Reading the interface between a nanobody and a DWNN domain protein

The starting design is a nanobody modelled with all three CDR loops against a DWNN domain-containing protein from Percomorphaceae fishes.

Target sequence: MAHIHYKFASKRSPDTVIFDGPHITLQELKRLIMEREKLRSGDCDLQITNSQTKEEFTDGEGLIAKGSSVIVRRIPVVGARSSSNSKIRNMYVFSRSSHM

Starting nanobody: QVQLVESGGGLVQAGGTLKLSCAASGSISSFYVVAWYRQAPGKQRELVASISRLGFTRYADSVKGRFTISKDNAENTLYLRMNSLKPEDTAVYYCKAVGSINDLPVDYWGQGTQVTVSS

This is the structural model for those sequences.
Amino acid sequence: MAHIHYKFASKRSPDTVIFDGPHITLQELKRLIMEREKLRSGDCDLQITNSQTKEEFTDGEGLIAKGSSVIVRRIPVVGARSSSNSKIRNMYVFSRSSHM
Amino acid sequence: QVQLVESGGGLVQAGGTLKLSCAASGSISSFYVVAWYRQAPGKQRELVASISRLGFTRYADSVKGRFTISKDNAENTLYLRMNSLKPEDTAVYYCKAVGSINDLPVDYWGQGTQVTVSS
Repeated sequence: MAHIHYKFASKRSPDTVIFDGPHITLQELKRLIMEREKLRSGDCDLQITNSQTKEEFTDGEGLIAKGSSVIVRRIPVVGARSSSNSKIRNMYVFSRSSHM
Repeated sequence: QVQLVESGGGLVQAGGTLKLSCAASGSISSFYVVAWYRQAPGKQRELVASISRLGFTRYADSVKGRFTISKDNAENTLYLRMNSLKPEDTAVYYCKAVGSINDLPVDYWGQGTQVTVSS
């Protein structure tokens, strides 16, 4: 099993996604991170940056090597959600760190 | 080595439908992603649609709701169903597969099939 280590820029605790083979696409990595973090693609997108090179991954069909460490940031999406969320705002949602 | 062969292109009137196929030869390995790209004269090649190993799809905004990508792993074939075709969809359509050899990324491209949409 292969791993990508990820950490949200706003959090101290890293986490890991697991997959088969030596690579994963950026699109798949985003989907797996969102599932693990219980984020909906209609609410936000993710900016994924290699933690060592600081280069942002932008090609959804591009490959990321197993064992990479990435920094994750939530970014806003423009648009309306389903009708069950009739008050959907055109803004992104930050995970806000606050006092204990 | 993997070879990709596109078929199903042709001339169609606006509003029409075409289904493109891309047959892969060689091993039926699990590609990380398979995709359709297109290139119109004088333009850069652009992504049309992709489907990942886990089944996640992506579409260019210009084709969402009109085109559907799918694959048949048993037949080693990638498909693009193109509905409500417009003259601006006119392009050479290329099949792409992304895999690896000895843990190194490898891209495979087909030769392309022409789609022409008349008004």

Numbering runs sequentially along each chain, without an antibody scheme. CDR2 lies against the target's helix at Gln27, Glu28 and Arg31, while CDR1 and CDR3 cover the target's Pro22, His23 and Leu63. Every structure and effect on binding here is a computational prediction, not a measurement. Each design mutates the baseline, the best nanobody so far.

Would Val33 to Leu be worth keeping? No, predicted binding declines sharply. Val33, in CDR1, rests against the target's Thr25 and Glu61, whereas the leucine design finds no reliable binding position. The longer side chain may not fit there.

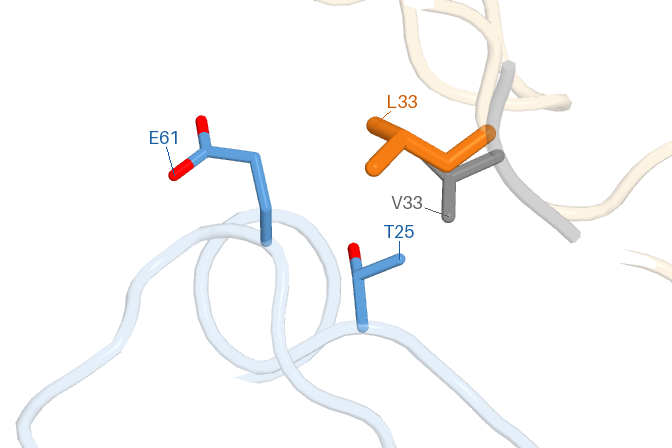
Val33 to Leu near Thr25 and Glu61, with the old side chain gray, the new one orange and target residues blue. Here and below, any dashes link polar atoms that lie close in one sampled model; the description keeps to bonds found in a majority of the models.

Is binding tighter, looser or the same with Arg58 to Lys, Ile101 to Glu and Leu104 to Arg? Much looser, as modelled, with no dependable pose. Arg58, in CDR2, lies against target Gln27 and forms a salt bridge with Glu61, while the two CDR3 residues contribute little contact. Disturbing Arg58 is a plausible cause, but is not tested alone.

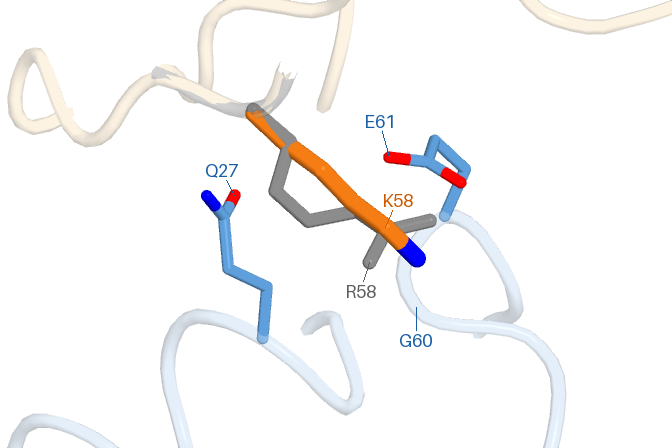
Arg58 to Lys, overlaid on the earlier pose, near target Gln27 and Glu61.

Does Ser52 to Gly damage the interface? No, it is predicted to benefit binding. This CDR2 position gives up its hydrogen bond to target Glu28 and now only grazes it, but the binder's Leu54 gains contact with target Leu32. Removing the side chain may let the loop settle against the helix. This becomes the baseline.

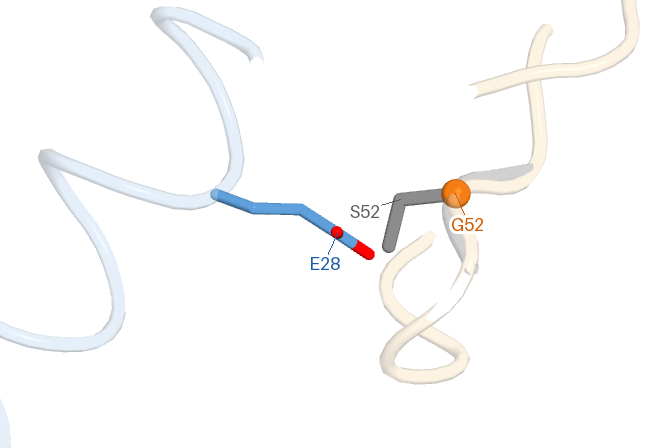
Ser52 to Gly beside target Glu28, with the old binder overlaid on the new pose.

Would Arg53 to Leu, Arg58 to Tyr and Asp103 to Ser be worth adopting together? No, expected binding falls steeply, and the placement becomes uncertain. In the baseline, Arg53 hydrogen-bonds to the backbone of target Asp20, Arg58 pairs with target Glu61, and Asp103 touches target Pro22 and His23. With all three changed, the blame cannot be divided.

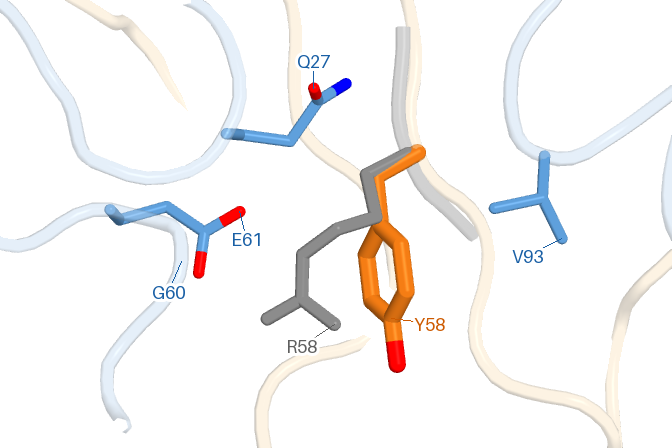
Arg58 to Tyr, overlaid on the earlier pose, near target Gln27 and Glu61.

What is the verdict on Pro105 to Asn? Far looser binding is predicted, with no convincing pose. Pro105, in CDR3, sits against target Leu63. Asparagine is polar and more flexible, so it probably sacrifices both a hydrophobic contact and the ring's hold on the loop's shape.

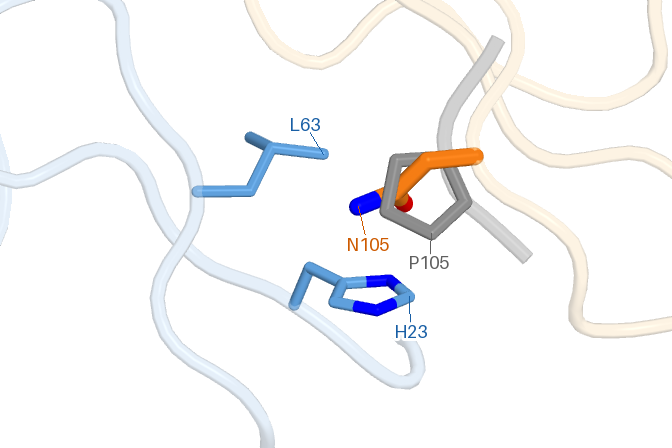
Pro105 to Asn, overlaid on the earlier pose, near target His23 and Leu63.

Do Gly52 to Ile and Leu54 to Thr harm the interface? Yes, predicted binding suffers. Ile52 gains contact with target Gln27 and Glu28, but Thr54 loses leucine's packing on target Glu28 and Leu32 and its backbone hydrogen bond to Glu28. The nanobody shifts, and its Val33, Phe56 and Thr57 each lose a contact. Crowding at 52, shortening at 54 or both could be responsible.

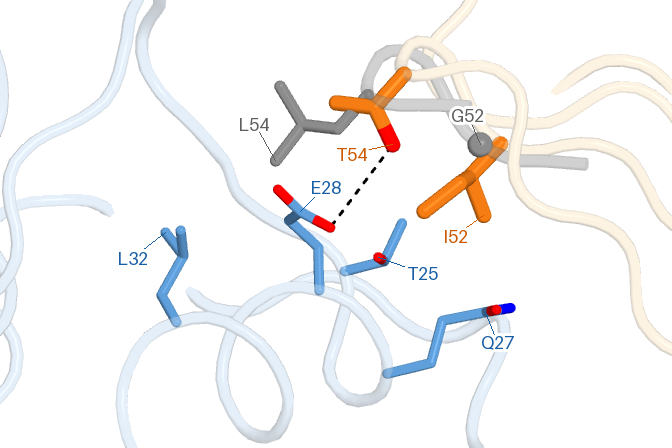
Gly52 to Ile and Leu54 to Thr near target Gln27, Glu28 and Leu32.

Is Arg53 to Glu worth keeping? No, computed binding drops greatly, and no trustworthy pose remains. Arg53 hydrogen-bonds to the backbone of target Asp20 and, through its own backbone, to target Glu28. Glutamate cannot donate arginine's side-chain bonds and is probably repelled by these acidic neighbours.

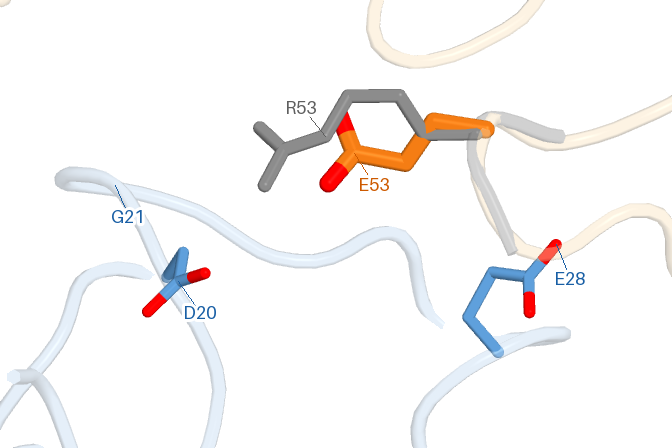
Arg53 to Glu near target Asp20, Gly21 and Glu28.

Do Ser50 to Asp and Leu104 to Lys tighten binding, loosen it or leave it alone? They tighten it, in the prediction. CDR2 position 50 trades its hydrogen bond to target Glu61 for one to Gln27, though its negative charge stays near Glu61. Lys104 brushes target Leu63, where leucine had no steady contact.

The nanobody shifts: Phe56 reaches target Leu32, and Thr57 and Arg58 gain hydrogen bonds to target Arg31 and Gln27, while CDR1 loses some packing. Better seating of CDR2 may explain the gain. Both mutations enter the baseline.

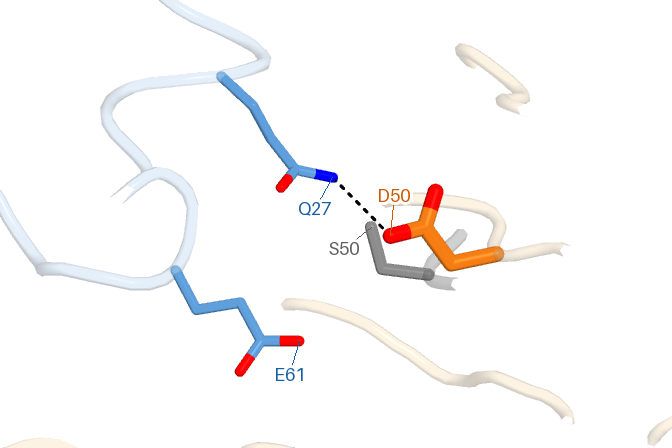
Ser50 to Asp near target Gln27 and Glu61.

Do Gly52 to Ser, Gly99 to Val and Asp107 to Arg hurt the interface? No, binding is expected to benefit. In CDR3, Asp107 sat near the like charge of target Glu61, whereas Arg107 forms salt bridges with both Asp59 and Glu61. Ser52 regains its hydrogen bond to target Glu28, and Val99 loses glycine's faint contact with target Leu63.

The binder's Asp50 leaves both target Gln27 and Glu61, and Leu54 leaves target Leu32. The charge reversal is an appealing explanation, although this design cannot isolate it. All three mutations are carried forward.

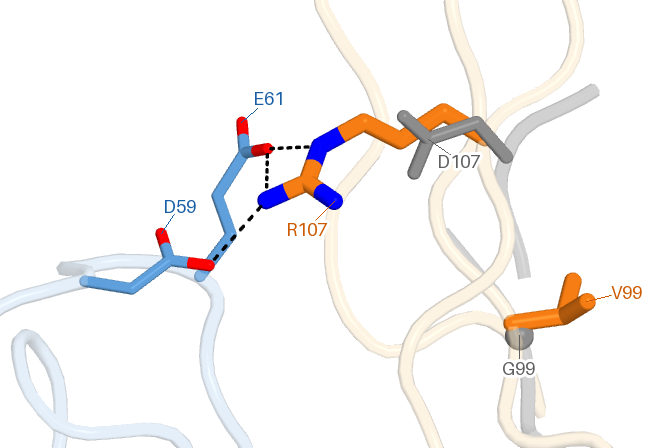
Asp107 to Arg and Gly99 to Val, with target Asp59 and Glu61.

Would Ser100 to Asn, Pro105 to Ile and Arg107 to Lys be worth adopting? No, modelled binding declines heavily. Asn100 and Ile105 both lie against target Leu63, and Lys107 keeps both salt bridges, so the local contacts explain little. Elsewhere, Asp103 loses target His23 and Phe56 loses target Glu35. Replacing proline may again disturb the loop.

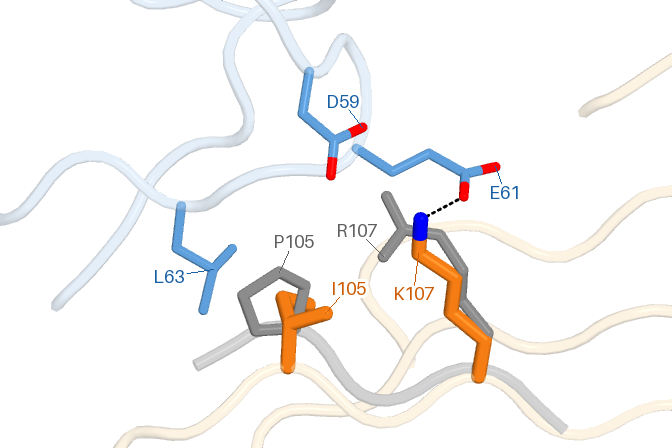
Pro105 to Ile and Arg107 to Lys near target Asp59, Glu61 and Leu63, with the old binder overlaid on the new pose.

Is binding tighter, looser or the same with Asp103 to Asn? About the same, as computed. Both residues hydrogen-bond to target His23 and rest against it, suggesting that this CDR3 contact does not need a charge. The baseline keeps Asp103.

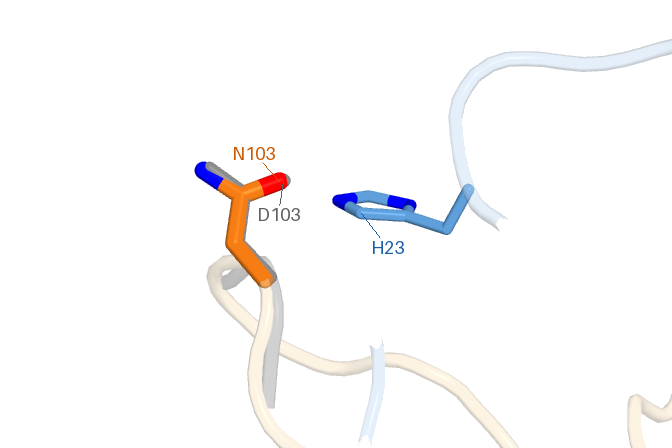
Asp103 to Asn beside target His23.

Do Tyr32 to Thr, Lys96 to Tyr and Ser100 to Ile damage the interface? Yes, predicted binding suffers badly, and the pose is no longer credible. Tyr32 hydrogen-bonds to target His23 and covers His23, Thr25 and Leu63, a span threonine is unlikely to match. Tyrosine cannot replace Lys96's salt bridge to target Glu61, while Ser100 makes only glancing contact. Either of the first two losses could matter.

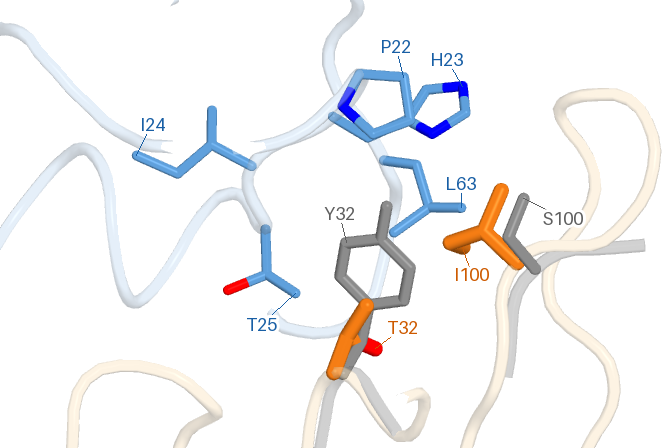
Tyr32 to Thr and Ser100 to Ile, overlaid on the earlier pose, near target His23, Thr25 and Leu63.

Should Phe56 to Trp be kept? No, expected binding declines. Phe56, in CDR2, lies along the target's helix against Glu28, Arg31, Leu32 and Glu35. Tryptophan retains only Arg31 and Glu35, so the larger ring seems to fit less snugly.

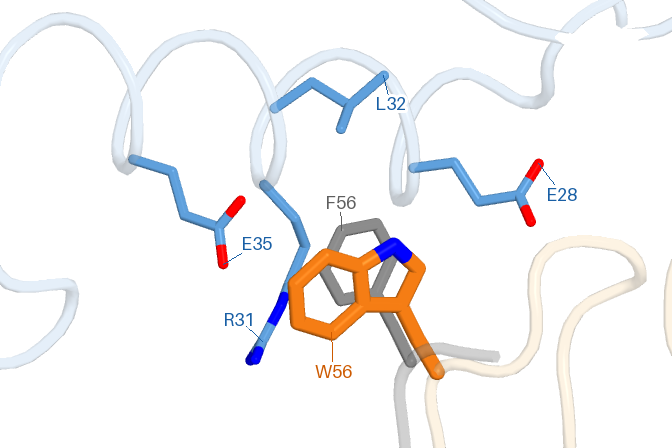
Phe56 to Trp near target Glu28, Arg31, Leu32 and Glu35.

What is the verdict on Arg53 to Leu with Leu54 to Phe? Much looser binding is predicted. Phe54 preserves leucine's packing on target Phe19, Ile24 and Glu28, but Leu53 makes no lasting contact, giving up bonds to target Glu28 and the backbone of Asp20 and His23. The binder's Ser52 and Phe56 also lose packing. The missing arginine is the likelier cause.

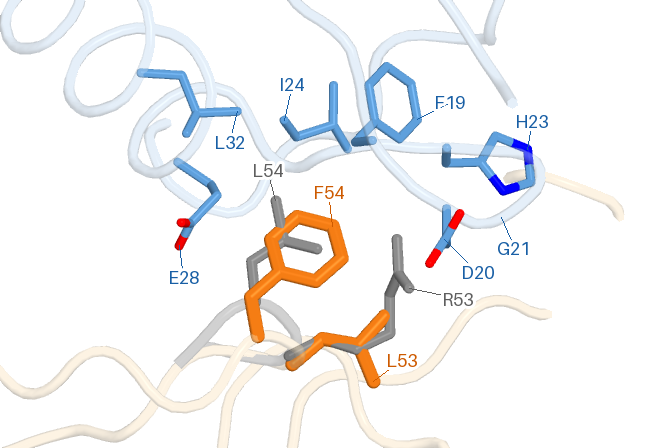
Arg53 to Leu and Leu54 to Phe near target Phe19, Asp20, His23, Ile24 and Glu28.

Does Arg107 to Glu harm the interface? Yes, modelled binding suffers greatly. Salt bridges to target Asp59 and Glu61 give way to a like charge near Asp59. The nanobody shifts, bringing its Asp50 close to target Glu61 as well. This single mutation supports the inference that the acidic loop favors a positive partner.

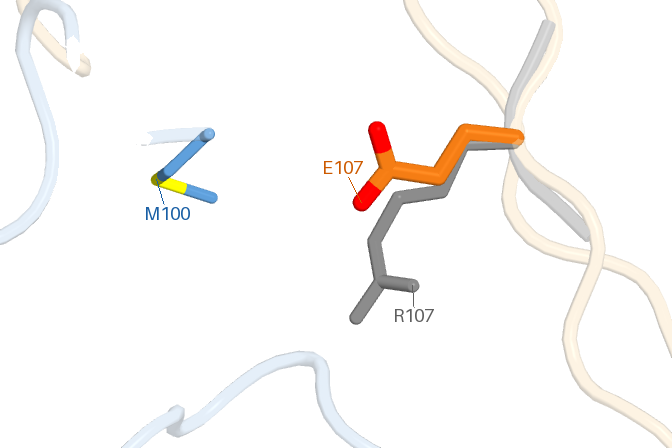
Arg107 to Glu with target Met100, the old binder overlaid on the new pose.

Would Ser52 to Lys, Arg53 to Lys and Phe56 to Trp be worth keeping? No, computed binding declines. Lys52 touches target Glu28 without serine's hydrogen bond, and Lys53 loses arginine's bonds to the target backbone. Trp56 reaches target Ser95 and Arg96 but again misses Leu32, and Arg58 loses its bond to target Gln27. Added positive charge apparently does not make up for these losses.

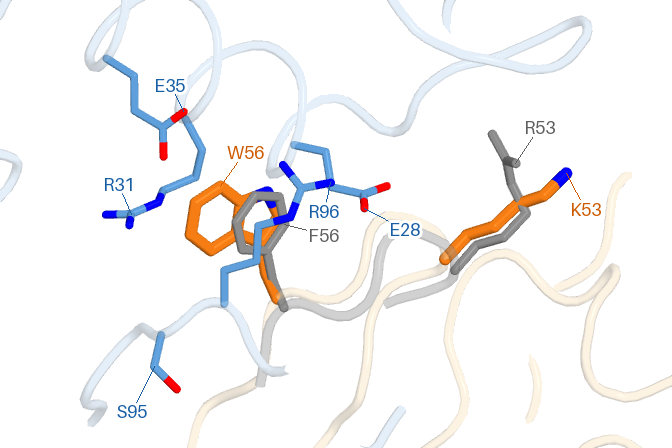
Arg53 to Lys and Phe56 to Trp near target Glu28, Arg31, Glu35, Ser95 and Arg96, with the old binder overlaid on the new pose.

Does Arg53 to His make binding tighter, looser or no different? Looser, in the prediction. Histidine keeps the backbone bond to target Glu28 and adds another hydrogen bond to it, but loses the backbone of target Asp20 and His23. It probably lacks arginine's reach and multiple donors.

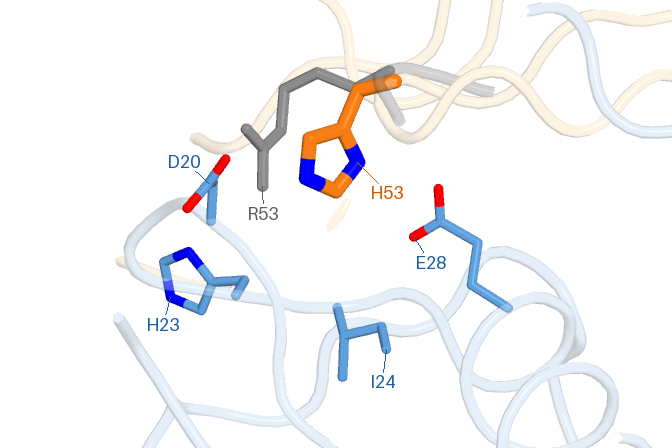
Arg53 to His near target Asp20, His23 and Glu28, with the old binder overlaid on the new pose.

The best design carries Ser50 to Asp, Gly99 to Val, Leu104 to Lys and Asp107 to Arg, with Ser52 restored. Its interface is confidently modelled, and its predicted binding is far better than the starting design's.

Final nanobody: QVQLVESGGGLVQAGGTLKLSCAASGSISSFYVVAWYRQAPGKQRELVADISRLGFTRYADSVKGRFTISKDNAENTLYLRMNSLKPEDTAVYYCKAVVSINDKPVRYWGQGTQVTVSS

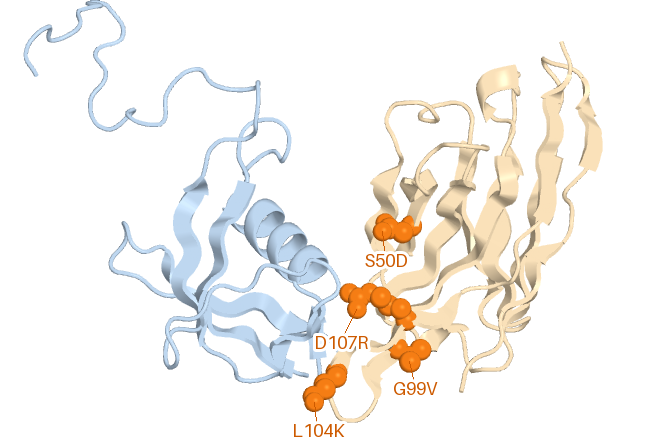
The final complex, with the target pale blue, the binder pale orange and side chains that differ from the start as orange spheres.

The predictions favor positive charge facing the target's Asp59 and Glu61, supplied by the binder's Arg107 and Lys96. In CDR2 they favor a small residue at 52, arginine at 53 to reach the backbone of target Asp20 and His23, and hydrophobic Leu54 and Phe56 against the target's Phe19, Ile24 and helix. The binder's Thr57 and Arg58 add hydrogen bonds to target Arg31 and Gln27.

Around the target's His23 and Leu63, the favored arrangement is aromatic Tyr32, rigid Pro105, and either aspartate or asparagine at 103, though the case for Tyr32 rests on contacts and one combined design. The predictions argue against acidic residues at binder positions 53 and 107, replacing Arg53 or Pro105, and enlarging Val33 or Phe56.